The target is an HPr-rel-A system PqqD family protein from unclassified Bacteroidota.

Target sequence: MQINKNIAISDSGFLFNPATGESYSLNTTGTELLNLIKEGKTLDEITSIFIEKYDTDKITVEKDYQDFTEVIMQYNLSESDAK

Starting nanobody, numbered sequentially along the chain like the target: EVQLVESGGGLVQAGDSLRLSCTASGRIDSDVVVAWFRQAPGKEREFVSVIRWSDGGTDYADSVRGRFSISADSAKNTVYLQMNSLKPEDTAVYYCAVSRAYVPLVPFTDESFDHWGQGTQVTVSS

Modelled complex:
Amino acid sequence: MQINKNIAISDSGFLFNPATGESYSLNTTGTELLNLIKEGKTLDEITSIFIEKYDTDKITVEKDYQDFTEVIMQYNLSESDAK
Amino acid sequence: EVQLVESGGGLVQAGDSLRLSCTASGRIDSDVVVAWFRQAPGKEREFVSVIRWSDGGTDYADSVRGRFSISADSAKNTVYLQMNSLKPEDTAVYYCAVSRAYVPLVPFTDESFDHWGQGTQVTVSS
């Protein structure tokens, strides 16, 4: 998935979608997920990175990734229409 | 378990200032945001301001930007909302809320928040 280039991102990690007028907070995990997705990392790569870096497990990382990508797609924050 | 208590509301005149406090009893996870919402009579609850507990990053609804300021004292488990240049349209019950932890993207909507205070009334008269 690719992040929509029209999304405004503040230095403090807040997102604004000008198409919808909606705002969002990224936590540290969300900022890292966003950056890894922008780098083209796969779910498996992201999972391995997070398990090594944090006190967490595969199920938790996969859920967070799923929740993140669903919200990204729901709010038109991605470039992809991934039918 | 977190319980939130708001205080500092009251009746004021247009142009006045108030400072709201929200004190948490219990542990606040560093991976949350704390937000103020408000609900005017007959209206839906709306986002006012947010602070990220981990680093103090802040954001505001456009209707209050430049007039309201959110801050936190983590040692006291307390979040403040400084409200300046109050207008009659700021009249509402103000709620403090804490988000679910370990959510990487938190929309500024009530569904994102698991714990709510009971609210404090702010009334701004002409």
């Amino acid at each position: 998935m690719q992040i929509n280039k029209n999304i405004a991102i503040s230095d403090s990690g807040f997102l604004f979608n000008p198409a919808t007028g909606e705002s969002y907070s990224l936590n540290t995990t969300g900022t890292e997920l966003l950056n890894l997705i922008k780098e083209g990392k796969t779910l498996d790569e992201i999972t391995s990175i997070f398990i090594e870096k944090y006190d967490t497990d595969k199920i938790t990382v996969e859920k967070d990734y799923q929740d993140f990508t669903e919200v990204i797609m729901q709010y038109n924050l991605s470039e992809s229409d991934a039918k | 378990e977190v319980q939130l208590v708001e205080s500092g509301g009251g009746l004021v005149q247009a142009g006045d200032s108030l400072r709201l406090s929200c004190t948490a009893s219990g542990r606040i996870d560093s991976d949350v945001v704390v937000a103020w919402f408000r609900q005017a009579p007959g209206k839906e609850r709306e986002f006012v301001s947010v602070i990220r507990w981990s680093d103090g990053g802040t954001d505001y609804a456009d209707s209050v930007r430049g007039r309201f300021s959110i801050s936190a004292d983590s040692a006291k488990n307390t979040v403040y909302l400084q409200m300046n240049s109050l207008k009659p349209e700021d009249t509402a019950v103000y709620y403090c809320a804490v988000s679910r932890a370990y959510v990487p993207l938190v929309p500024f909507t009530d569904e994102s928040f698991d714990h709510w205070g009971q609210g404090t009334q702010v009334t701004v008269s002409s």

Every structure and outcome described here comes from computational prediction rather than measurement.

## Round 1

Predicted affinity after the nanobody mutations Asp31→Gly, Gly57→Arg and Val103→Ile stands below that of the template, the best design so far. Asp31 in CDR1 and the backbone of Val103 in CDR3 originally hydrogen-bond to the target's Asn27, while Gly57 in CDR2 grazes its Ser12 and Phe14. The variant cannot be placed reliably, so its contacts are unknown, but losing the Asp31 side chain may contribute.

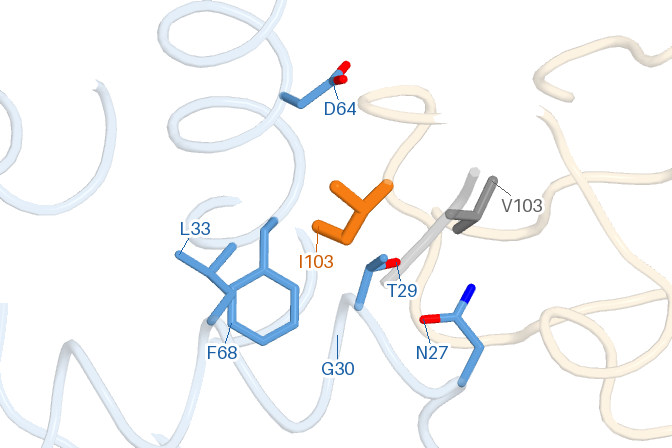
Val103→Ile near target Asn27, Thr29 and Phe68, with the old side chain gray, the new one orange and target residues blue. Only one of the repeated predictions is pictured each time, with dashes for its possible hydrogen bonds; the discussion ignores those that don't recur across predictions.

## Round 2

With Arg52→Gln, Thr58→Leu and Phe108→Ile in place, predicted binding falls. In the template, CDR2's Arg52 hydrogen-bonds to target Ser25 and the backbone of Ser12 and Leu26, and rests against Phe14, which Thr58 only brushes. CDR3's Phe108 covers target Phe14 and the Ser23–Ser25 strand. No dependable complex emerges; perhaps the shorter glutamine cannot span arginine's partners.

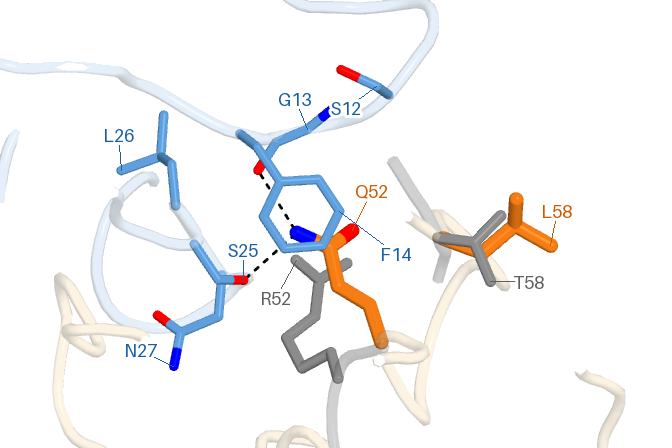
Arg52→Gln and Thr58→Leu beside target Ser12, Phe14, Ser25 and Leu26.

## Round 3

Against the template, the Gly57→Asp and Pro107→Glu variant loses on predicted affinity. Pro107 in CDR3 normally lies against the target's Tyr24 and Tyr75, whereas Gly57 contributes little contact. The new binding mode is uncertain, but a glutamate at 107 would sit near the target's Glu22, where like charges could repel.

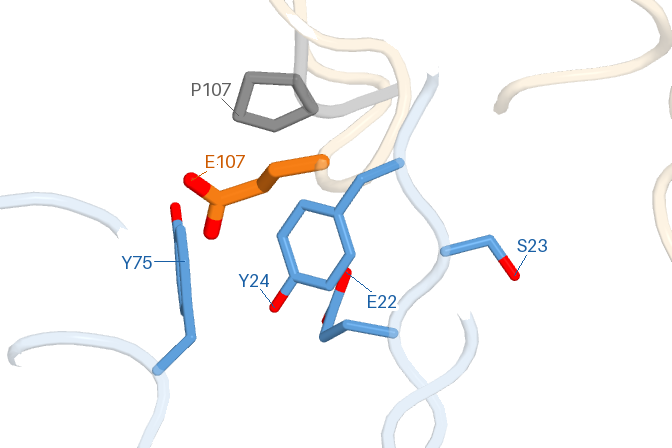
Pro107→Glu, overlaid on the template's pose, with target Glu22, Tyr24 and Tyr75.

## Round 4

Computed affinity after Asp59→Arg and Leu105→Phe is lower than the template's. Asp59 in CDR2 leans on target Phe14, and Leu105 in CDR3 nestles among target Tyr24, Leu26 and Val71, a hydrophobic patch between strand and helix. A rigid ring may fit there less well than leucine, though the variant yields no trustworthy structure to check.

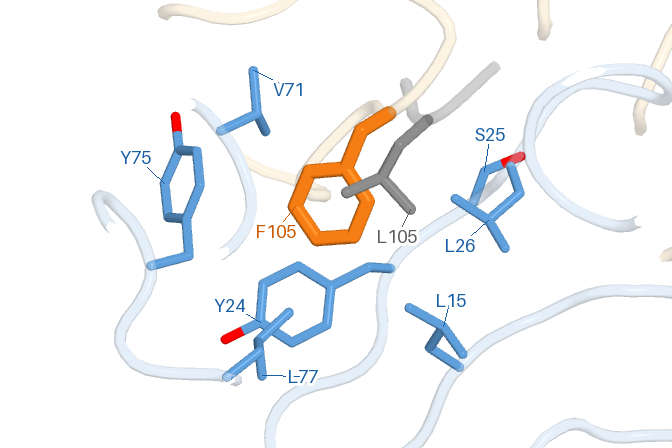
Leu105→Phe among target Tyr24, Leu26, Val71 and Tyr75.

## Round 5

With Ser54→Val, Asp59→Ile and Tyr102→Phe, modelled binding weakens. Ser54 in CDR2 and Tyr102 in CDR3 only skim the target's Thr28 and Asn27, respectively, while Asp59 meets its Phe14. All three mutations remove polar groups, and the variant's placement is unclear. The old contacts do not explain the loss.

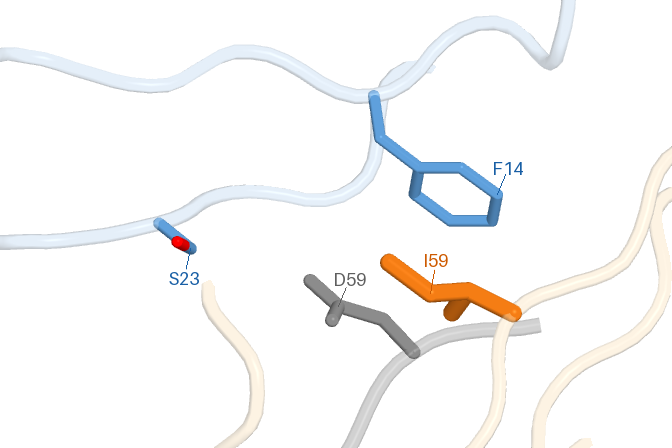
Asp59→Ile next to target Phe14 and Ser23.

## Round 6

The Asp31→Ile, Tyr102→Arg and Pro104→Leu variant trails the template in predicted affinity. All three positions adjoin target Asn27: Asp31 hydrogen-bonds to it, Tyr102 grazes it, and CDR3's Pro104 pairs with it backbone to backbone while touching target Phe68. Isoleucine cannot make aspartate's side-chain bond, but without a reliable complex no single mutation can be blamed.

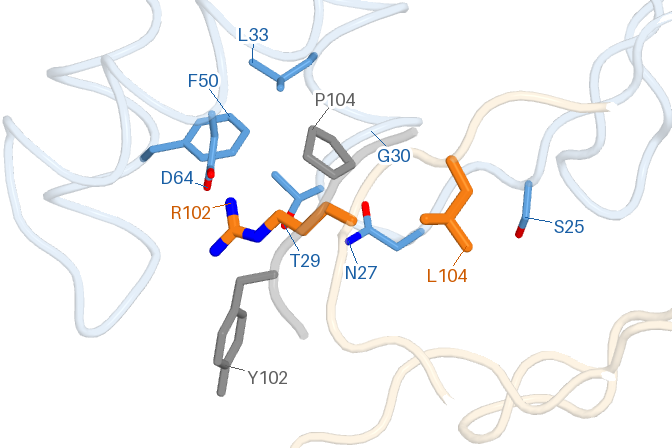
Pro104→Leu and Tyr102→Arg, overlaid on the template's pose, near target Asn27, Thr29, Gly30 and Asp64.

## Round 7

Affinity after Val50→Asp and Thr58→Ile is predicted to be below the template's. Val50 in CDR2 sits against the target's Phe14, with Thr58 at the fringe of the same ring. The variant does not settle into a credible position. Burying a charge against an aromatic side chain is a plausible cost.

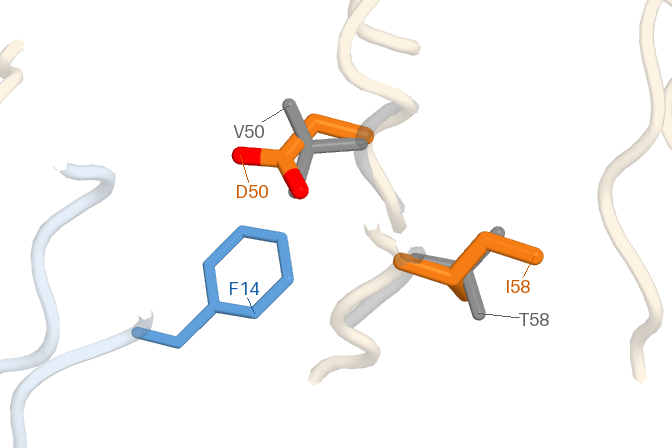
Val50→Asp and Thr58→Ile, overlaid on the template's pose, beside target Phe14.

## Round 8

With Arg52→Met, Arg100→Lys and Val106→Asn in place, computed binding drops. In the template's CDR3, Arg100 has no lasting target contact, and Val106 pairs its backbone with that of target Ser25. The new arrangement is unresolved. Methionine could still lie against target Phe14, but it lacks Arg52's hydrogen-bond donors, which may matter here as in round 2.

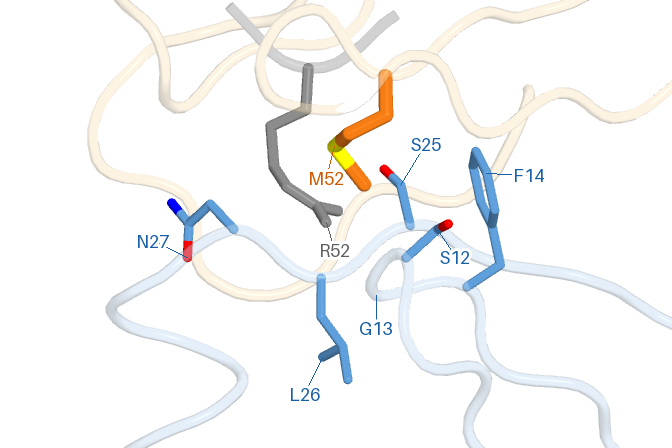
Arg52→Met facing target Ser12, Phe14, Ser25 and Leu26.

## Round 9

Against the template, the Ser54→Tyr, Thr58→Val and Pro104→Asn variant loses on modelled affinity. Ser54 and Thr58 are peripheral, whereas Pro104 touches the target's helical Phe68. Polar asparagine may suit that neighbor poorly, although the predicted complex is too uncertain to tell. The starting nanobody remains the template.

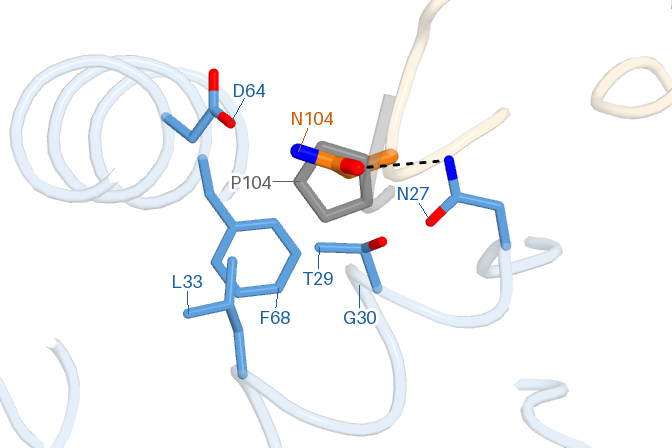
Pro104→Asn near target Asn27, Gly30 and Phe68.

## Round 10

Predicted affinity after Pro107→Arg and Phe108→Leu stands far above that of the template. Arg107 keeps proline's contacts with target Tyr24 and Tyr75 and adds a salt bridge to Glu22. Arginine suits this spot, with a long stem to lie along aromatic rings and a positive tip to meet the acid.

Leu108 retains the backbone bond to target Ser23 and contact with Ser23 and Tyr24, but gives up Phe14 and Ser25. The salt bridge is an appealing explanation for the gain, though neither mutation is tested alone. Both carry forward into the new template, where Leu105 also reaches target Tyr75.

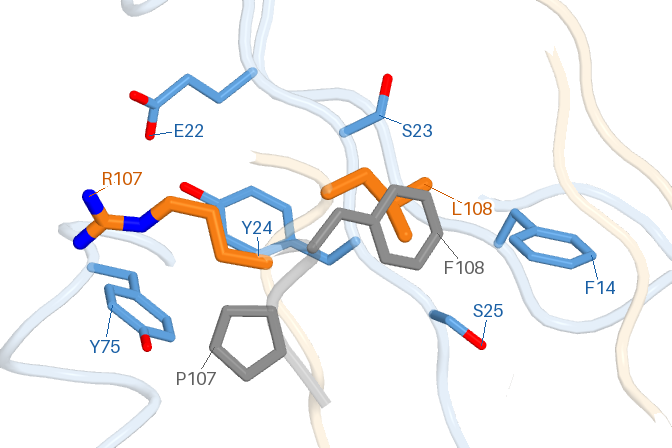
Pro107→Arg and Phe108→Leu along target Glu22, Ser23 and Tyr24, with Phe14 and Tyr75 also drawn.

## Round 11

With Asp31→Ser and Leu105→Pro in place, predicted binding falls sharply. The template uses Asp31 to bond with target Asn27, and Leu105 to fill the patch formed by target Tyr24, Leu26, Val71 and Tyr75. No reliable complex is found. Proline has less reach than leucine and constrains the backbone, so it may both vacate the patch and distort CDR3.

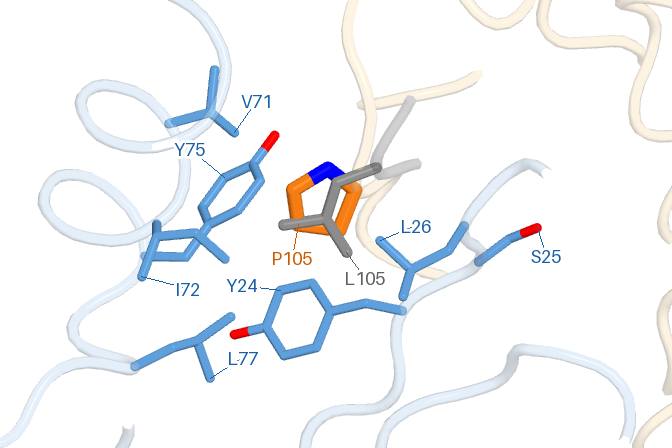
Leu105→Pro among target Tyr24, Leu26, Val71 and Tyr75.

## Round 12

Against the template, the Pro104→Ala and Arg107→Leu variant loses heavily on computed affinity. Ala104 preserves the backbone bond to target Asn27 and the contact with Phe68. Leu107 still touches target Glu22, Tyr24 and Tyr75 but cannot form the salt bridge, and elsewhere the nanobody's Arg52 loses contact with target Phe14. This suggests that filling the space at 107 is not enough without the charge, though alanine may share the blame.

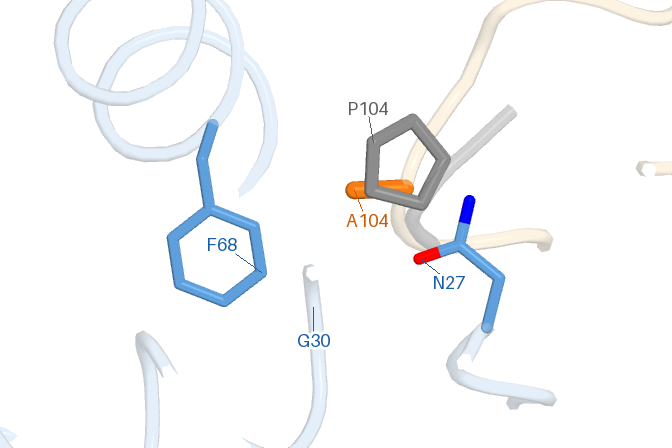
Pro104→Ala beside target Asn27, Gly30 and Phe68.

## Round 13

Modelled affinity after Val50→Thr, Leu105→Val and Arg107→Tyr is far below the template's. Threonine brings a hydroxyl to where Val50 meets target Phe14, valine shortens the side chain in the hydrophobic patch, and tyrosine removes the charge that pairs with target Glu22. Any of these could hurt, and the variant's position is too doubtful to separate them.

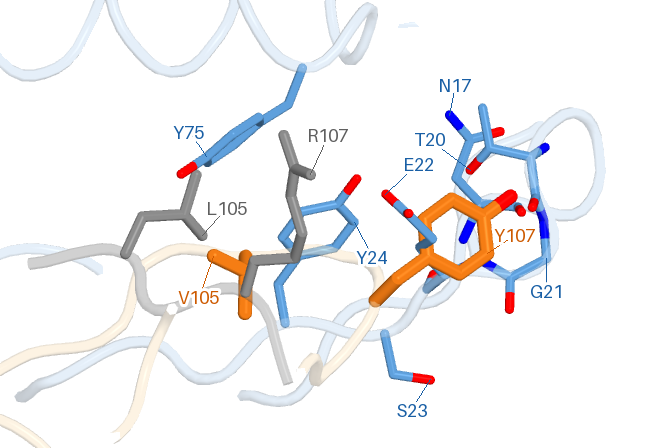
Leu105→Val and Arg107→Tyr, overlaid on the template's pose, near target Glu22, Tyr24 and Tyr75.

## Round 14

With Val50→Gly, Arg52→Tyr and Arg107→Glu, binding is predicted to drop steeply. Glycine removes a side chain from against target Phe14, and tyrosine is unlikely to reproduce Arg52's bonds to the target backbone at Ser12 and Leu26. Glutamate reverses the charge facing target Glu22. These are inferences from the template, since the variant has no convincing fit.

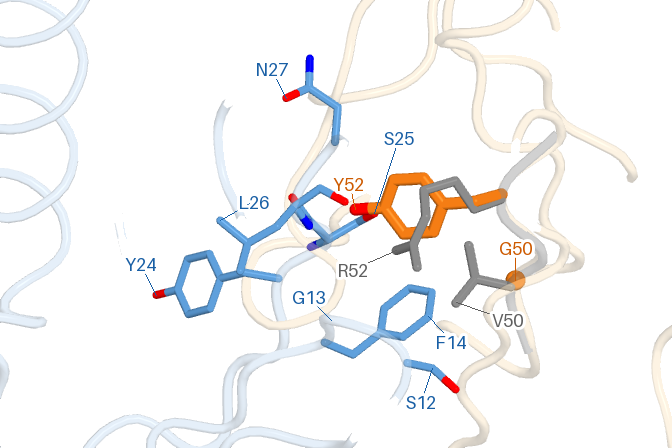
Arg52→Tyr and Val50→Gly, overlaid on the template's pose, with target Ser12, Phe14 and Leu26.

## Round 15

Against the template, the Gly57→Ala, Pro104→Leu and Val106→Thr variant wins on predicted affinity by a wide margin. Ala57's methyl group rests on target Phe14, which glycine only grazed. Leu104 keeps the backbone bond to target Asn27 and the Phe68 contact while extending to Thr29, Gly30 and Asp64 on the helices. Thr106 preserves valine's backbone pairing with target Ser25, and the nanobody's framework residue Phe47 now touches target Ser23.

Fuller packing probably helps, but the credit cannot be divided. Pro104→Leu also appears in round 6, with different companions and an earlier template, so a losing combination need not rule out each of its mutations. All three mutations join the template.

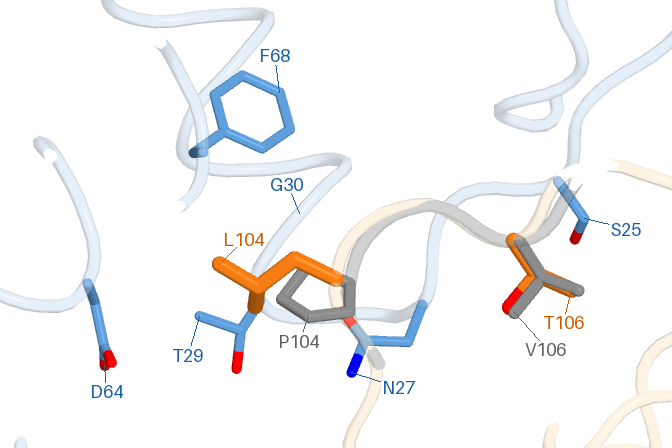
Pro104→Leu and Val106→Thr with target Ser25, Asn27, Thr29, Gly30, Asp64 and Phe68.

## Round 16

Predicted affinity after Asp59→Tyr and Arg107→Lys stands about level with that of the template. Lys107 maintains the salt bridge to target Glu22 and lies along Tyr24 and Tyr75, suggesting that either long, positive side chain can serve. Tyr59 keeps the contact with target Phe14 and newly touches and hydrogen-bonds to Ser23, but the nanobody's Phe47 loses its contact with that serine. The changes may offset each other, and the template stays.

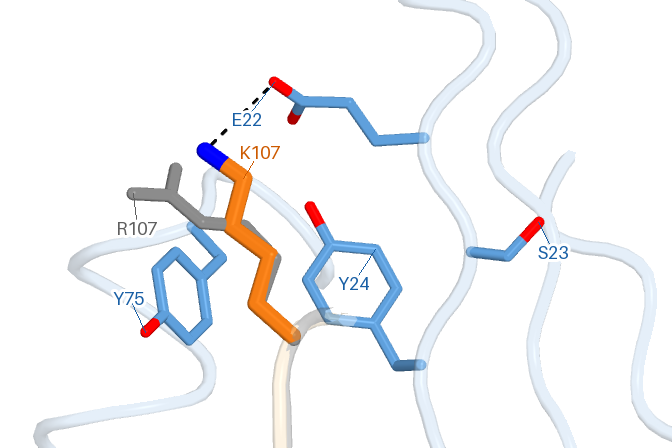
Arg107→Lys beside target Glu22, Tyr24 and Tyr75.

## What the target wants

The best design comes from round 15 and carries Gly57→Ala, Pro104→Leu, Val106→Thr, Pro107→Arg and Phe108→Leu. Its interface is modelled with confidence, and its predicted binding is far stronger than the starting nanobody's.

Final sequence: EVQLVESGGGLVQAGDSLRLSCTASGRIDSDVVVAWFRQAPGKEREFVSVIRWSDGATDYADSVRGRFSISADSAKNTVYLQMNSLKPEDTAVYYCAVSRAYVLLTRLTDESFDHWGQGTQVTVSS

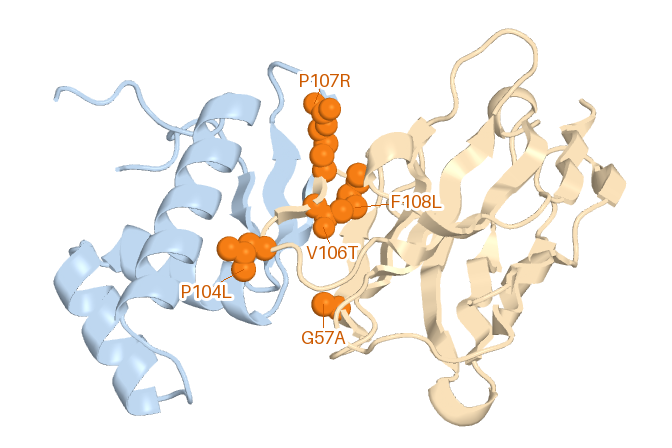
The final complex, with the target pale blue, the nanobody pale orange and side chains that differ from the start as orange spheres.

The predictions favor a CDR3 whose backbone at 104, 106 and 108 pairs with target Asn27, Ser25 and Ser23. Along it, they favor leucine at 104 reaching the helices, leucine at 105 in the hydrophobic patch, and arginine or lysine at 107 to meet target Glu22. Threonine at 106 and leucine at 108 fit this arrangement.

Around target Phe14, they favor the small nonpolar Val50 and Ala57, with aspartate or tyrosine tolerated at 59. Arg52 is best kept for its bonds to the target backbone, and Asp31 for its bond to target Asn27.

They disfavor acidic or uncharged replacements for Arg107, charged residues at 57, and the substitutions tried at 31, 50, 52 and 105. Because every mutation is tested in combination, these preferences are inferences rather than isolated effects.